# An antibody Fv against the disintegrin domain of mouse ADAMTS12

The starting design was a 225-residue antibody Fv set against the disintegrin domain of mouse ADAMTS12 (a disintegrin and metalloproteinase with thrombospondin motifs 12). All structures and binding effects described here came from computation, not measurement.

Target sequence: VIAPGVIYDVHHQCQLQYGPNATFCQEVENVCQTLWCSVKGFCRSKLDAAADGTRCGEKKWCMAGKCITVGKKPESIPGG

Starting design: VH: QVQLQESGPGLVKPSQTLSLTCSFSGFSIDDDDAYWGWIRQPSGKGLEWLAYIIPYGNKVYNPSLKSRLTISKDTSKNQVSLKITSVTAADTAVYFCARIYSPDEEYWGQGTLVTVSS VL: DIQMTQSTSSLSASVGDRVTITCRASQRIGKYVAWYQQKPGKAVKLLIYYTDELASGVPSRFSGSGSGTDYTLTISSLQQEDFATYFCQQQLTLYRTFGQGTKLEIK

Predicted starting complex, target first:
Amino acid sequence: VIAPGVIYDVHHQCQLQYGPNATFCQEVENVCQTLWCSVKGFCRSKLDAAADGTRCGEKKWCMAGKCITVGKKPESIPGG
Amino acid sequence: QVQLQESGPGLVKPSQTLSLTCSFSGFSIDDDDAYWGWIRQPSGKGLEWLAYIIPYGNKVYNPSLKSRLTISKDTSKNQVSLKITSVTAADTAVYFCARIYSPDEEYWGQGTLVTVSS
Amino acid sequence: DIQMTQSTSSLSASVGDRVTITCRASQRIGKYVAWYQQKPGKAVKLLIYYTDELASGVPSRFSGSGSGTDYTLTISSLQQEDFATYFCQQQLTLYRTFGQGTKLEIK
Repeated sequence: VIAPGVIYDVHHQCQLQYGPNATFCQEVENVCQTLWCSVKGFCRSKLDAAADGTRCGEKKWCMAGKCITVGKKPESIPGG
Repeated sequence: QVQLQESGPGLVKPSQTLSLTCSFSGFSIDDDDAYWGWIRQPSGKGLEWLAYIIPYGNKVYNPSLKSRLTISKDTSKNQVSLKITSVTAADTAVYFCARIYSPDEEYWGQGTLVTVSS
Repeated sequence: DIQMTQSTSSLSASVGDRVTITCRASQRIGKYVAWYQQKPGKAVKLLIYYTDELASGVPSRFSGSGSGTDYTLTISSLQQEDFATYFCQQQLTLYRTFGQGTKLEIK
């Protein structure tokens, strides 16, 4: 099972929430708990976690709201 | 109608802490999904963001000044405050507070002059 | 952080002139540029956001353009009330940075 955040990166997740002009607000910490999106330079959040499998650092991916270290691609991580 | 008013000390001695308060009327800052922040302008010079609070309490600081800045929000007084520690003559400026409600709506106060001098 | 450069510190112009003010970013910033107007004794006013969109209540003689690293504010027919200092600002990052300003003076 491939975690959805492997397929849909933070930019795409933001576009799904706010439309085609949205991008990811990368300076806001803790993306795995709360996804922040820039809409025309104004960062907003629906307070949803980024999807499981979302990259949150070097060899780190989101799982159940936490940024965890995985030695391989997150498709081997149990997810929904 | 949104109105912003800066309040500051006017004159501060070097090495002291500069404290600024921005008071808001026309809405409650607890119920608002806006950015709240501070900008300064030294005499005859450009504008420089110092700090702001984005929705849900995250704070953004000017990286070159971060160790000296503290921004806070007091919802019971409907105020946003800024502290700058260890001031020098370089901190002499007009200080503005601002509210950014949406990408196309942004309101600034008229500014308050702070002079750092012995 | 991202530096915004307004290489012209002042311009002289007459009422009715077409005026262009330029701004260059130190890196690519897409459409994340705003323009502000400052007059002495008055609150700073947002004019343009997202490179080319007018802020609420801003006259249509103001326009913005640009991409990549190079951006412009244009006033199509200068009015007496437009003599002011104009700042660009990048909004790509949460820490937003201003250009140095361009003062527009009466000729």

The prefixes H: and L: mark the binder's heavy and light chains, and unprefixed residues belong to the target. Numbering is sequential along each chain.

H:Tyr35, H:Ile100 and H:Pro103 gathered around Phe42 on a target strand, while H:Tyr35 and L:Arg96 hydrogen-bonded to the flanking backbone at Cys43 and Gly41, respectively. H:Pro55 and H:Tyr56 rested on Trp36. Lys40 met H:Pro103, L:Tyr32 and L:Tyr50 and formed a salt bridge with L:Glu53, and L:Leu94 lay against Glu27 and Cys43.

## H:P103A and L:L94Y

Binding was evaluated for H:P103A with L:L94Y, which hurt predicted binding severely. The proline had touched Lys40 and Phe42, and the leucine Glu27 and Cys43. The variant had no reliable pose, so new contacts could not explain the loss.

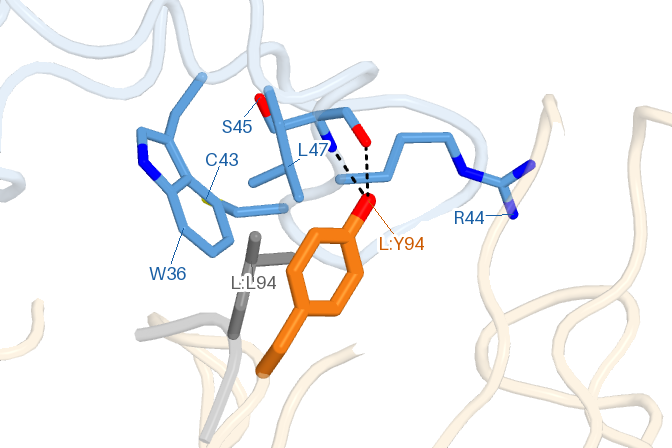
L:L94Y is shown with the old binder overlaid on the new pose, the old side chain gray, the new orange, and target Trp36, Cys43, Arg44, Ser45 and Leu47 blue. Each close-up shows one of several predicted models, with close polar atoms joined by dashes; a bond that most other predictions lack is treated as absent in the text.

## H:P55E and H:Y56H

Against the starting baseline, H:P55E with H:Y56H was predicted to make a better binder. Both positions stayed on Trp36 and gained hydrogen bonds to the Ser45 backbone, and the glutamate formed a salt bridge with Arg44. Adding polar bonds while preserving packing probably accounted for the gain. This variant became the baseline.

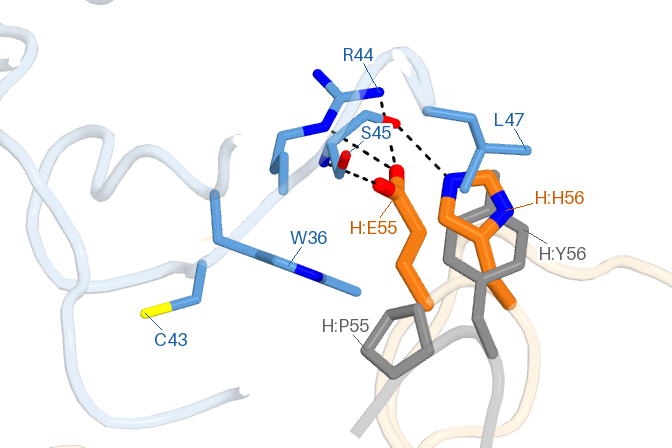
H:P55E and H:Y56H are shown with target Trp36, Arg44, Ser45 and Leu47.

## H:E55V and H:I100E

The computed outcome of H:E55V with H:I100E was a loss of binding. Valine still touched Trp36 and Arg44 but gave up the salt bridge and the Ser45 bond. H:Glu100 replaced a hydrocarbon against Phe42 with a charged side chain. Either change could have been responsible.

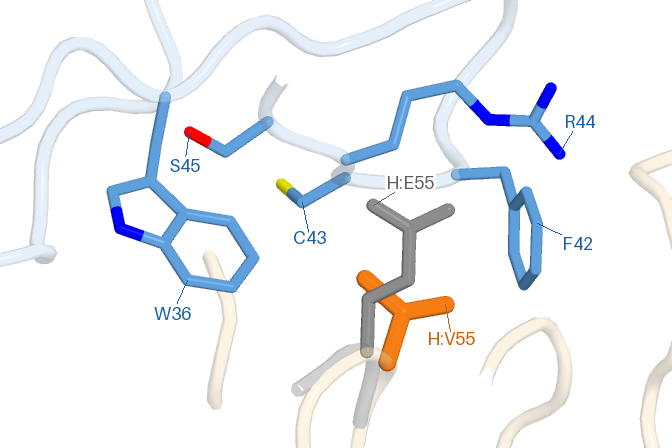
H:E55V is shown with target Trp36, Phe42, Arg44 and Ser45.

## H:N58K and H:S102G

H:N58K with H:S102G was expected to make binding neither stronger nor weaker. Lysine kept the asparagine's contacts with Val28 and Trp36 and added a salt bridge to Glu29, while glycine, like serine, only grazed Phe42. Losses elsewhere, including the bond from H:Glu55 to Ser45, may have offset the bridge.

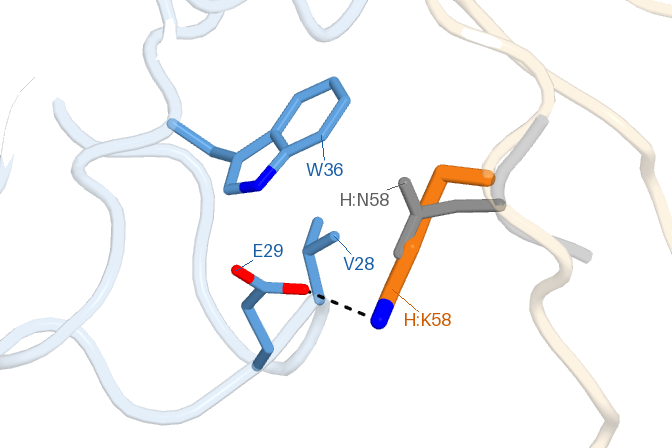
H:N58K is shown with target Val28, Glu29 and Trp36.

## H:W36Y, H:N58K, L:Y32D and L:T93S

Evaluated together, H:W36Y, H:N58K, L:Y32D and L:T93S helped predicted binding. L:Asp32 traded the tyrosine's contacts with Thr23, Lys40 and Gly41 for a hydrogen bond to the Gly41 backbone, and L:Ser93 settled against Gln26 and Glu27. H:Lys58 touched only Trp36, and H:Tyr36 made no lasting contact. No single change could be credited, and all four entered the baseline.

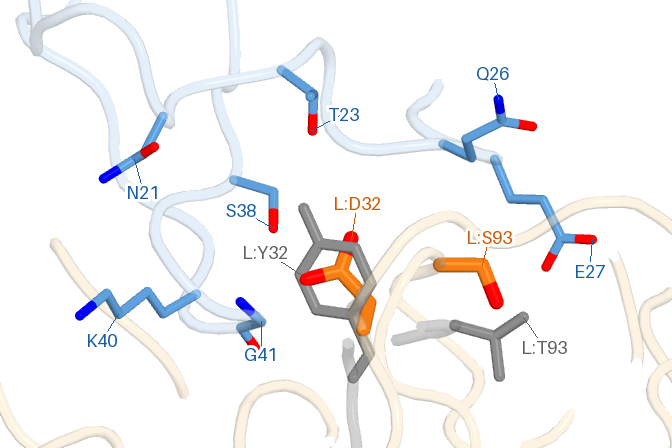
L:Y32D and L:T93S are shown with target Thr23, Gln26, Glu27, Lys40 and Gly41.

## H:Y101D and L:L92Y

Against the baseline, H:Y101D with L:L92Y was predicted to give a slightly better binder. H:Asp101 remained marginal to Phe42, and L:Tyr92 lost the leucine's packing and backbone bond with Gln26. Any benefit may have been indirect, since H:Lys58 now paired with Glu29 and L:Tyr50 bonded to Asn21. Both changes were kept.

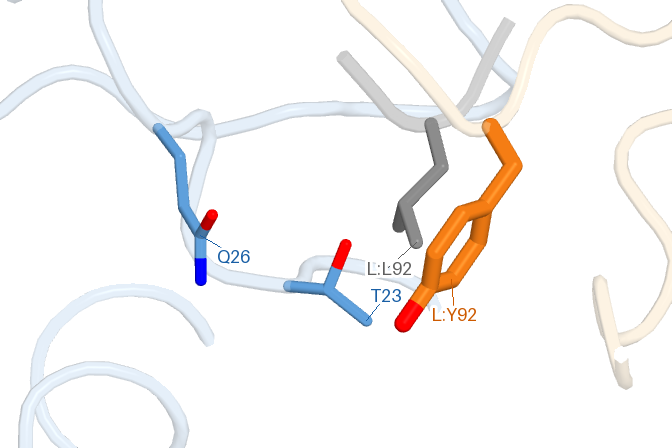
L:L92Y is shown with target Thr23 and Gln26.

## H:I100P and L:Y95T

The modelled outcome of H:I100P with L:Y95T was no real change in binding. Proline took over the isoleucine's contact with Phe42, whereas threonine lost the tyrosine's hydrogen bond to Glu27, perhaps for lack of reach. The pair was set aside.

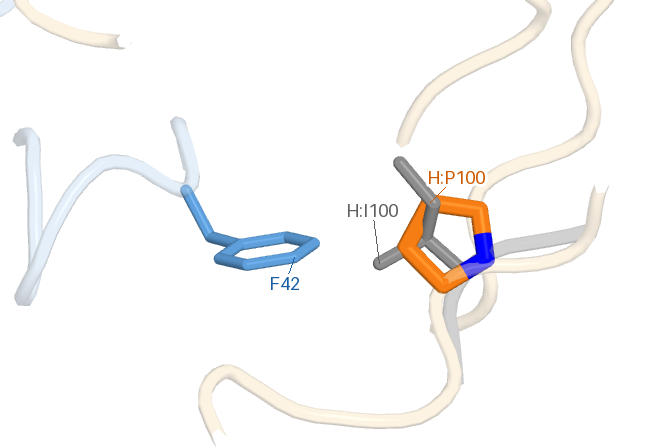
H:I100P is shown with target Phe42.

## H:S102G

The predicted effect of H:S102G alone was that binding became neither stronger nor weaker. Both residues merely brushed Phe42, which suggested that the serine hydroxyl contributed little. Contacts shifted elsewhere without net benefit, and the baseline stood.

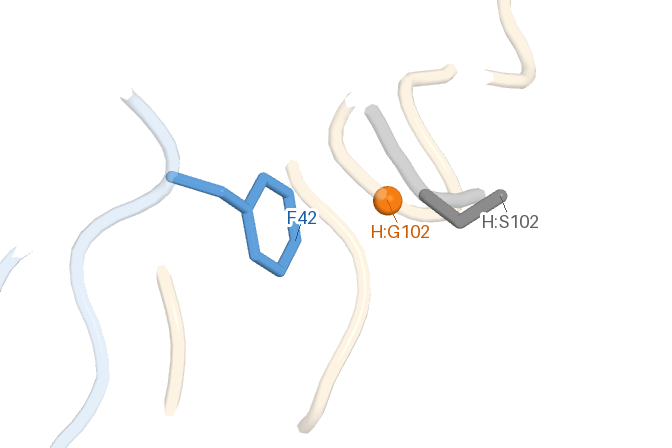
H:S102G is shown with target Phe42.

## H:E55L

Binding was modelled for H:E55L, which hurt it. Leucine retained Trp36 but lost the Arg44 salt bridge and the Ser45 bond, and neighbouring H:His56 lost much of its own hold. A new bridge from H:Asp33 to Arg44 did not compensate. This isolated change suggested that the carboxylate supplied something nonpolar packing could not.

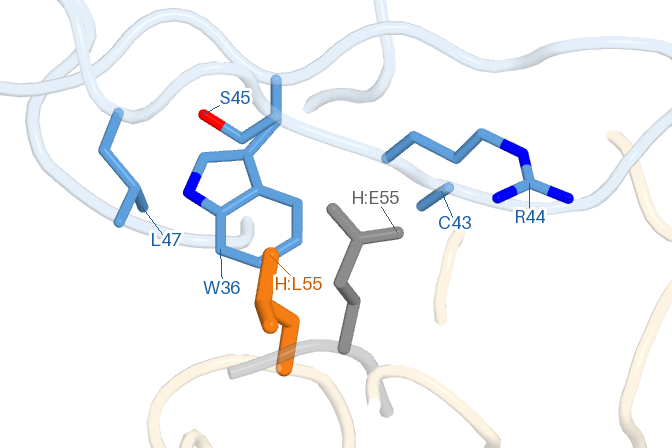
H:E55L is shown with target Trp36, Arg44, Ser45 and Leu47.

## H:E55P and L:L94N

Relative to the baseline, H:E55P with L:L94N was predicted to leave a far poorer binder. It removed both the carboxylate facing Arg44 and the leucine lying on Glu27 and Val28. No trustworthy pose emerged, and the loss could not be divided between the changes.

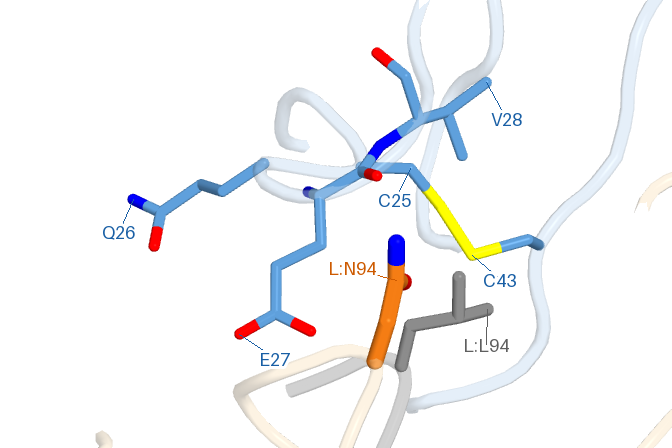
L:L94N is shown with target Cys25, Glu27, Val28 and Cys43.

## H:I100P

The computed outcome of H:I100P alone was a slight gain in binding. Proline lay against Phe42 as isoleucine had, so the contacts did not explain the difference. Its ring may have helped hold the loop in a suitable shape. The change joined the baseline.

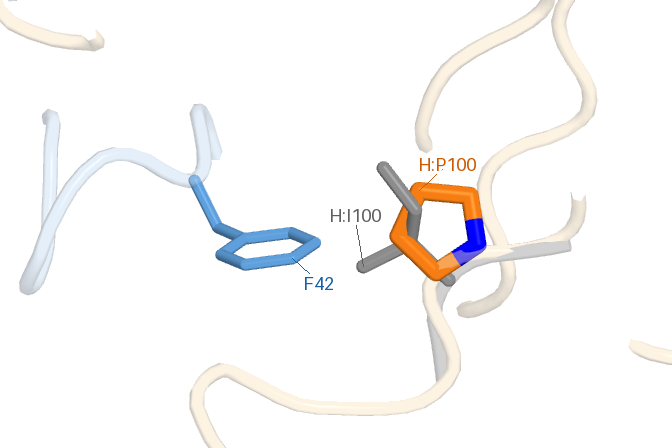
H:I100P is shown beside target Phe42.

## H:S102L

H:S102L was expected to leave binding about as strong as before. Leucine reached Phe42, which serine had scarcely touched, but H:Pro103 lost both Lys40 and Phe42. One nonpolar contact seemed simply to displace another, and serine was retained.

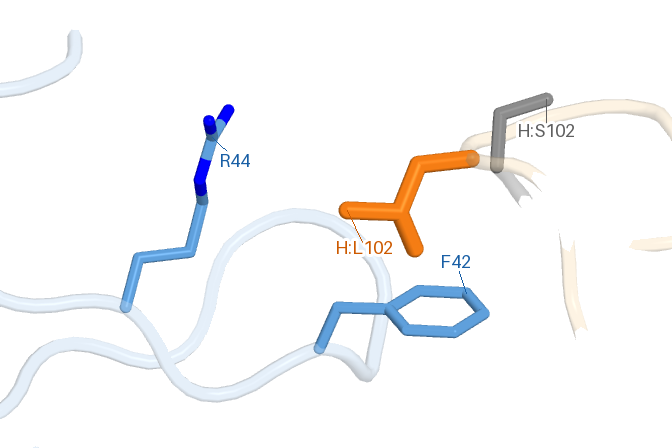
H:S102L is shown with target Phe42 and Arg44.

## H:Y35W, L:Q91H, L:L94K and L:Y95H

Binding was evaluated for H:Y35W, L:Q91H, L:L94K and L:Y95H, which together hurt it greatly in the prediction. Tryptophan kept Phe42 but lost the tyrosine's bond to the Cys43 backbone. L:His91 gained a bond to Gly41, and L:Lys94 and L:His95 still engaged Glu27. With so much preserved, the contacts did not account for the size of the loss.

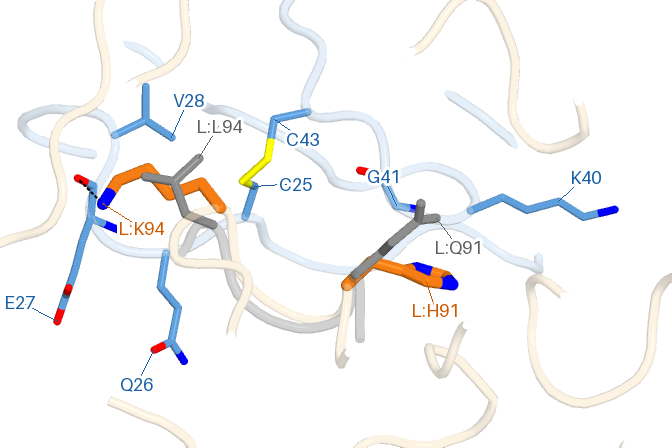
L:L94K and L:Q91H are shown with target Glu27, Val28, Lys40 and Gly41.

## H:Y35V, H:P103M, L:Y50Q and L:Q91V

Against the baseline, H:Y35V, H:P103M, L:Y50Q and L:Q91V were predicted to yield a poorer binder. H:Val35 touched Phe42 without bonding to Cys43, and H:Met103 kept Lys40 but left Phe42. L:Gln50 stayed on Lys40, and L:Val91 met Gly41. A looser grip around Phe42 was a plausible cause.

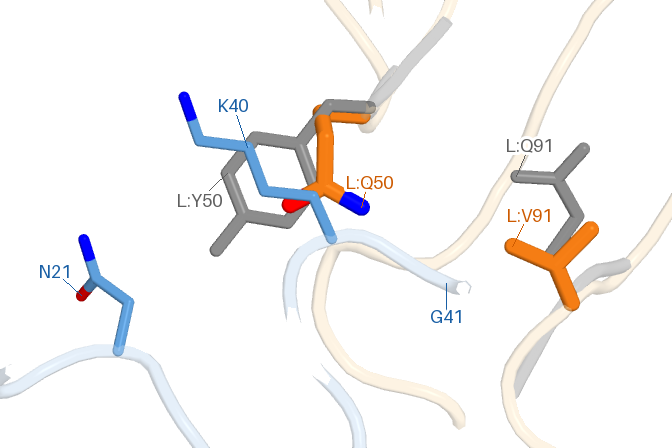
L:Y50Q and L:Q91V are shown with target Asn21, Lys40 and Gly41.

## H:Y35W, H:E55N, H:H56R and H:K58N

The modelled outcome of H:Y35W, H:E55N, H:H56R and H:K58N was a large loss of binding. The replaced residues had supplied salt bridges to Arg44 and Glu29 and bonds to the Cys43 and Ser45 backbone. An arginine near Arg44 might also have been repelled, but no dependable pose was available to show this.

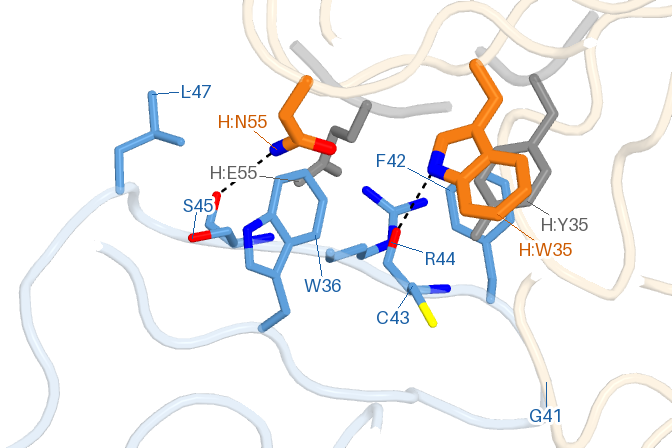
H:E55N and H:Y35W are shown with target Trp36, Phe42, Cys43 and Arg44.

## H:P100A and L:D32N

With H:P100A and L:D32N, predicted binding grew neither stronger nor weaker. Alanine preserved the Phe42 contact, and asparagine bonded to the Gly41 backbone, which the aspartate by then hardly reached. H:Lys58 lost Val28 and Glu29, possibly cancelling the light-chain gains. Neither change was kept.

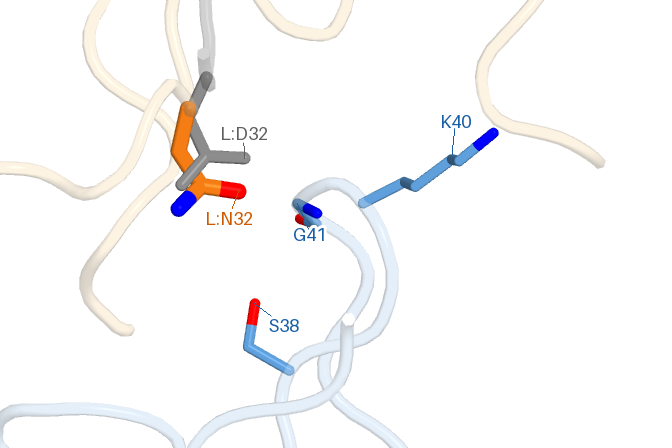
L:D32N is shown with target Ser38, Lys40 and Gly41.

## H:H56F and L:Q91R

Against the baseline, H:H56F with L:Q91R was predicted to leave binding essentially unchanged. Phenylalanine covered Trp36 and Leu47 but lacked the histidine's Ser45 bond, and H:Lys58 lost its salt bridge. New contacts, including L:Arg91 against Phe42, may have made up the difference. The baseline stood.

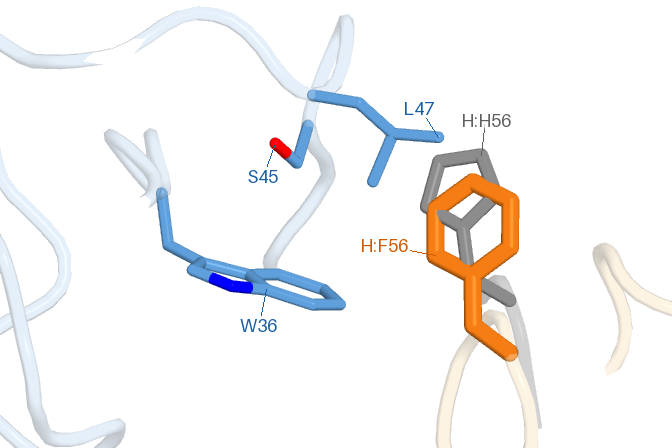
H:H56F is shown with target Trp36, Ser45 and Leu47.

## The final design

The best design was the variant made with H:I100P alone. It also carried H:W36Y, H:P55E, H:Y56H, H:N58K, H:Y101D, L:Y32D, L:L92Y and L:T93S. It was predicted to bind far better than the start, with moderate confidence in the modelled interface.

Final sequence: VH: QVQLQESGPGLVKPSQTLSLTCSFSGFSIDDDDAYYGWIRQPSGKGLEWLAYIIEHGKKVYNPSLKSRLTISKDTSKNQVSLKITSVTAADTAVYFCARPDSPDEEYWGQGTLVTVSS VL: DIQMTQSTSSLSASVGDRVTITCRASQRIGKDVAWYQQKPGKAVKLLIYYTDELASGVPSRFSGSGSGTDYTLTISSLQQEDFATYFCQQQYSLYRTFGQGTKLEIK

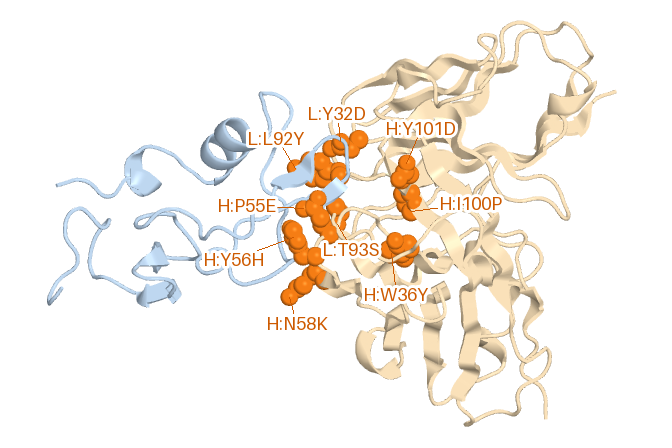
The final complex is shown with the target pale blue, the binder pale orange and the side chains that differ from the start as orange spheres.

## What this target wanted from a binder

The predictions favored nonpolar packing around Phe42, flanked by hydrogen bonds to the target backbone from H:Tyr35 and L:Arg96. Proline had a slight edge over isoleucine at H:100, and alanine was tolerated in a paired change. Neither adding nor removing bulk at H:102 helped.

Near Trp36, they favored glutamate at H:55 to engage Arg44 and Ser45, with a ring such as histidine at H:56 to cover Trp36 and Leu47. H:Lys58 complemented Glu29 and L:Tyr95 bonded to Glu27, although neither interaction appeared essential.

The clearest thing to avoid was a nonpolar replacement for H:Glu55. Every variant that replaced H:Tyr35, H:Pro103 or L:Leu94 also lost predicted binding. Those changes always came with others, so keeping these three residues was a prudent choice rather than a demonstrated requirement.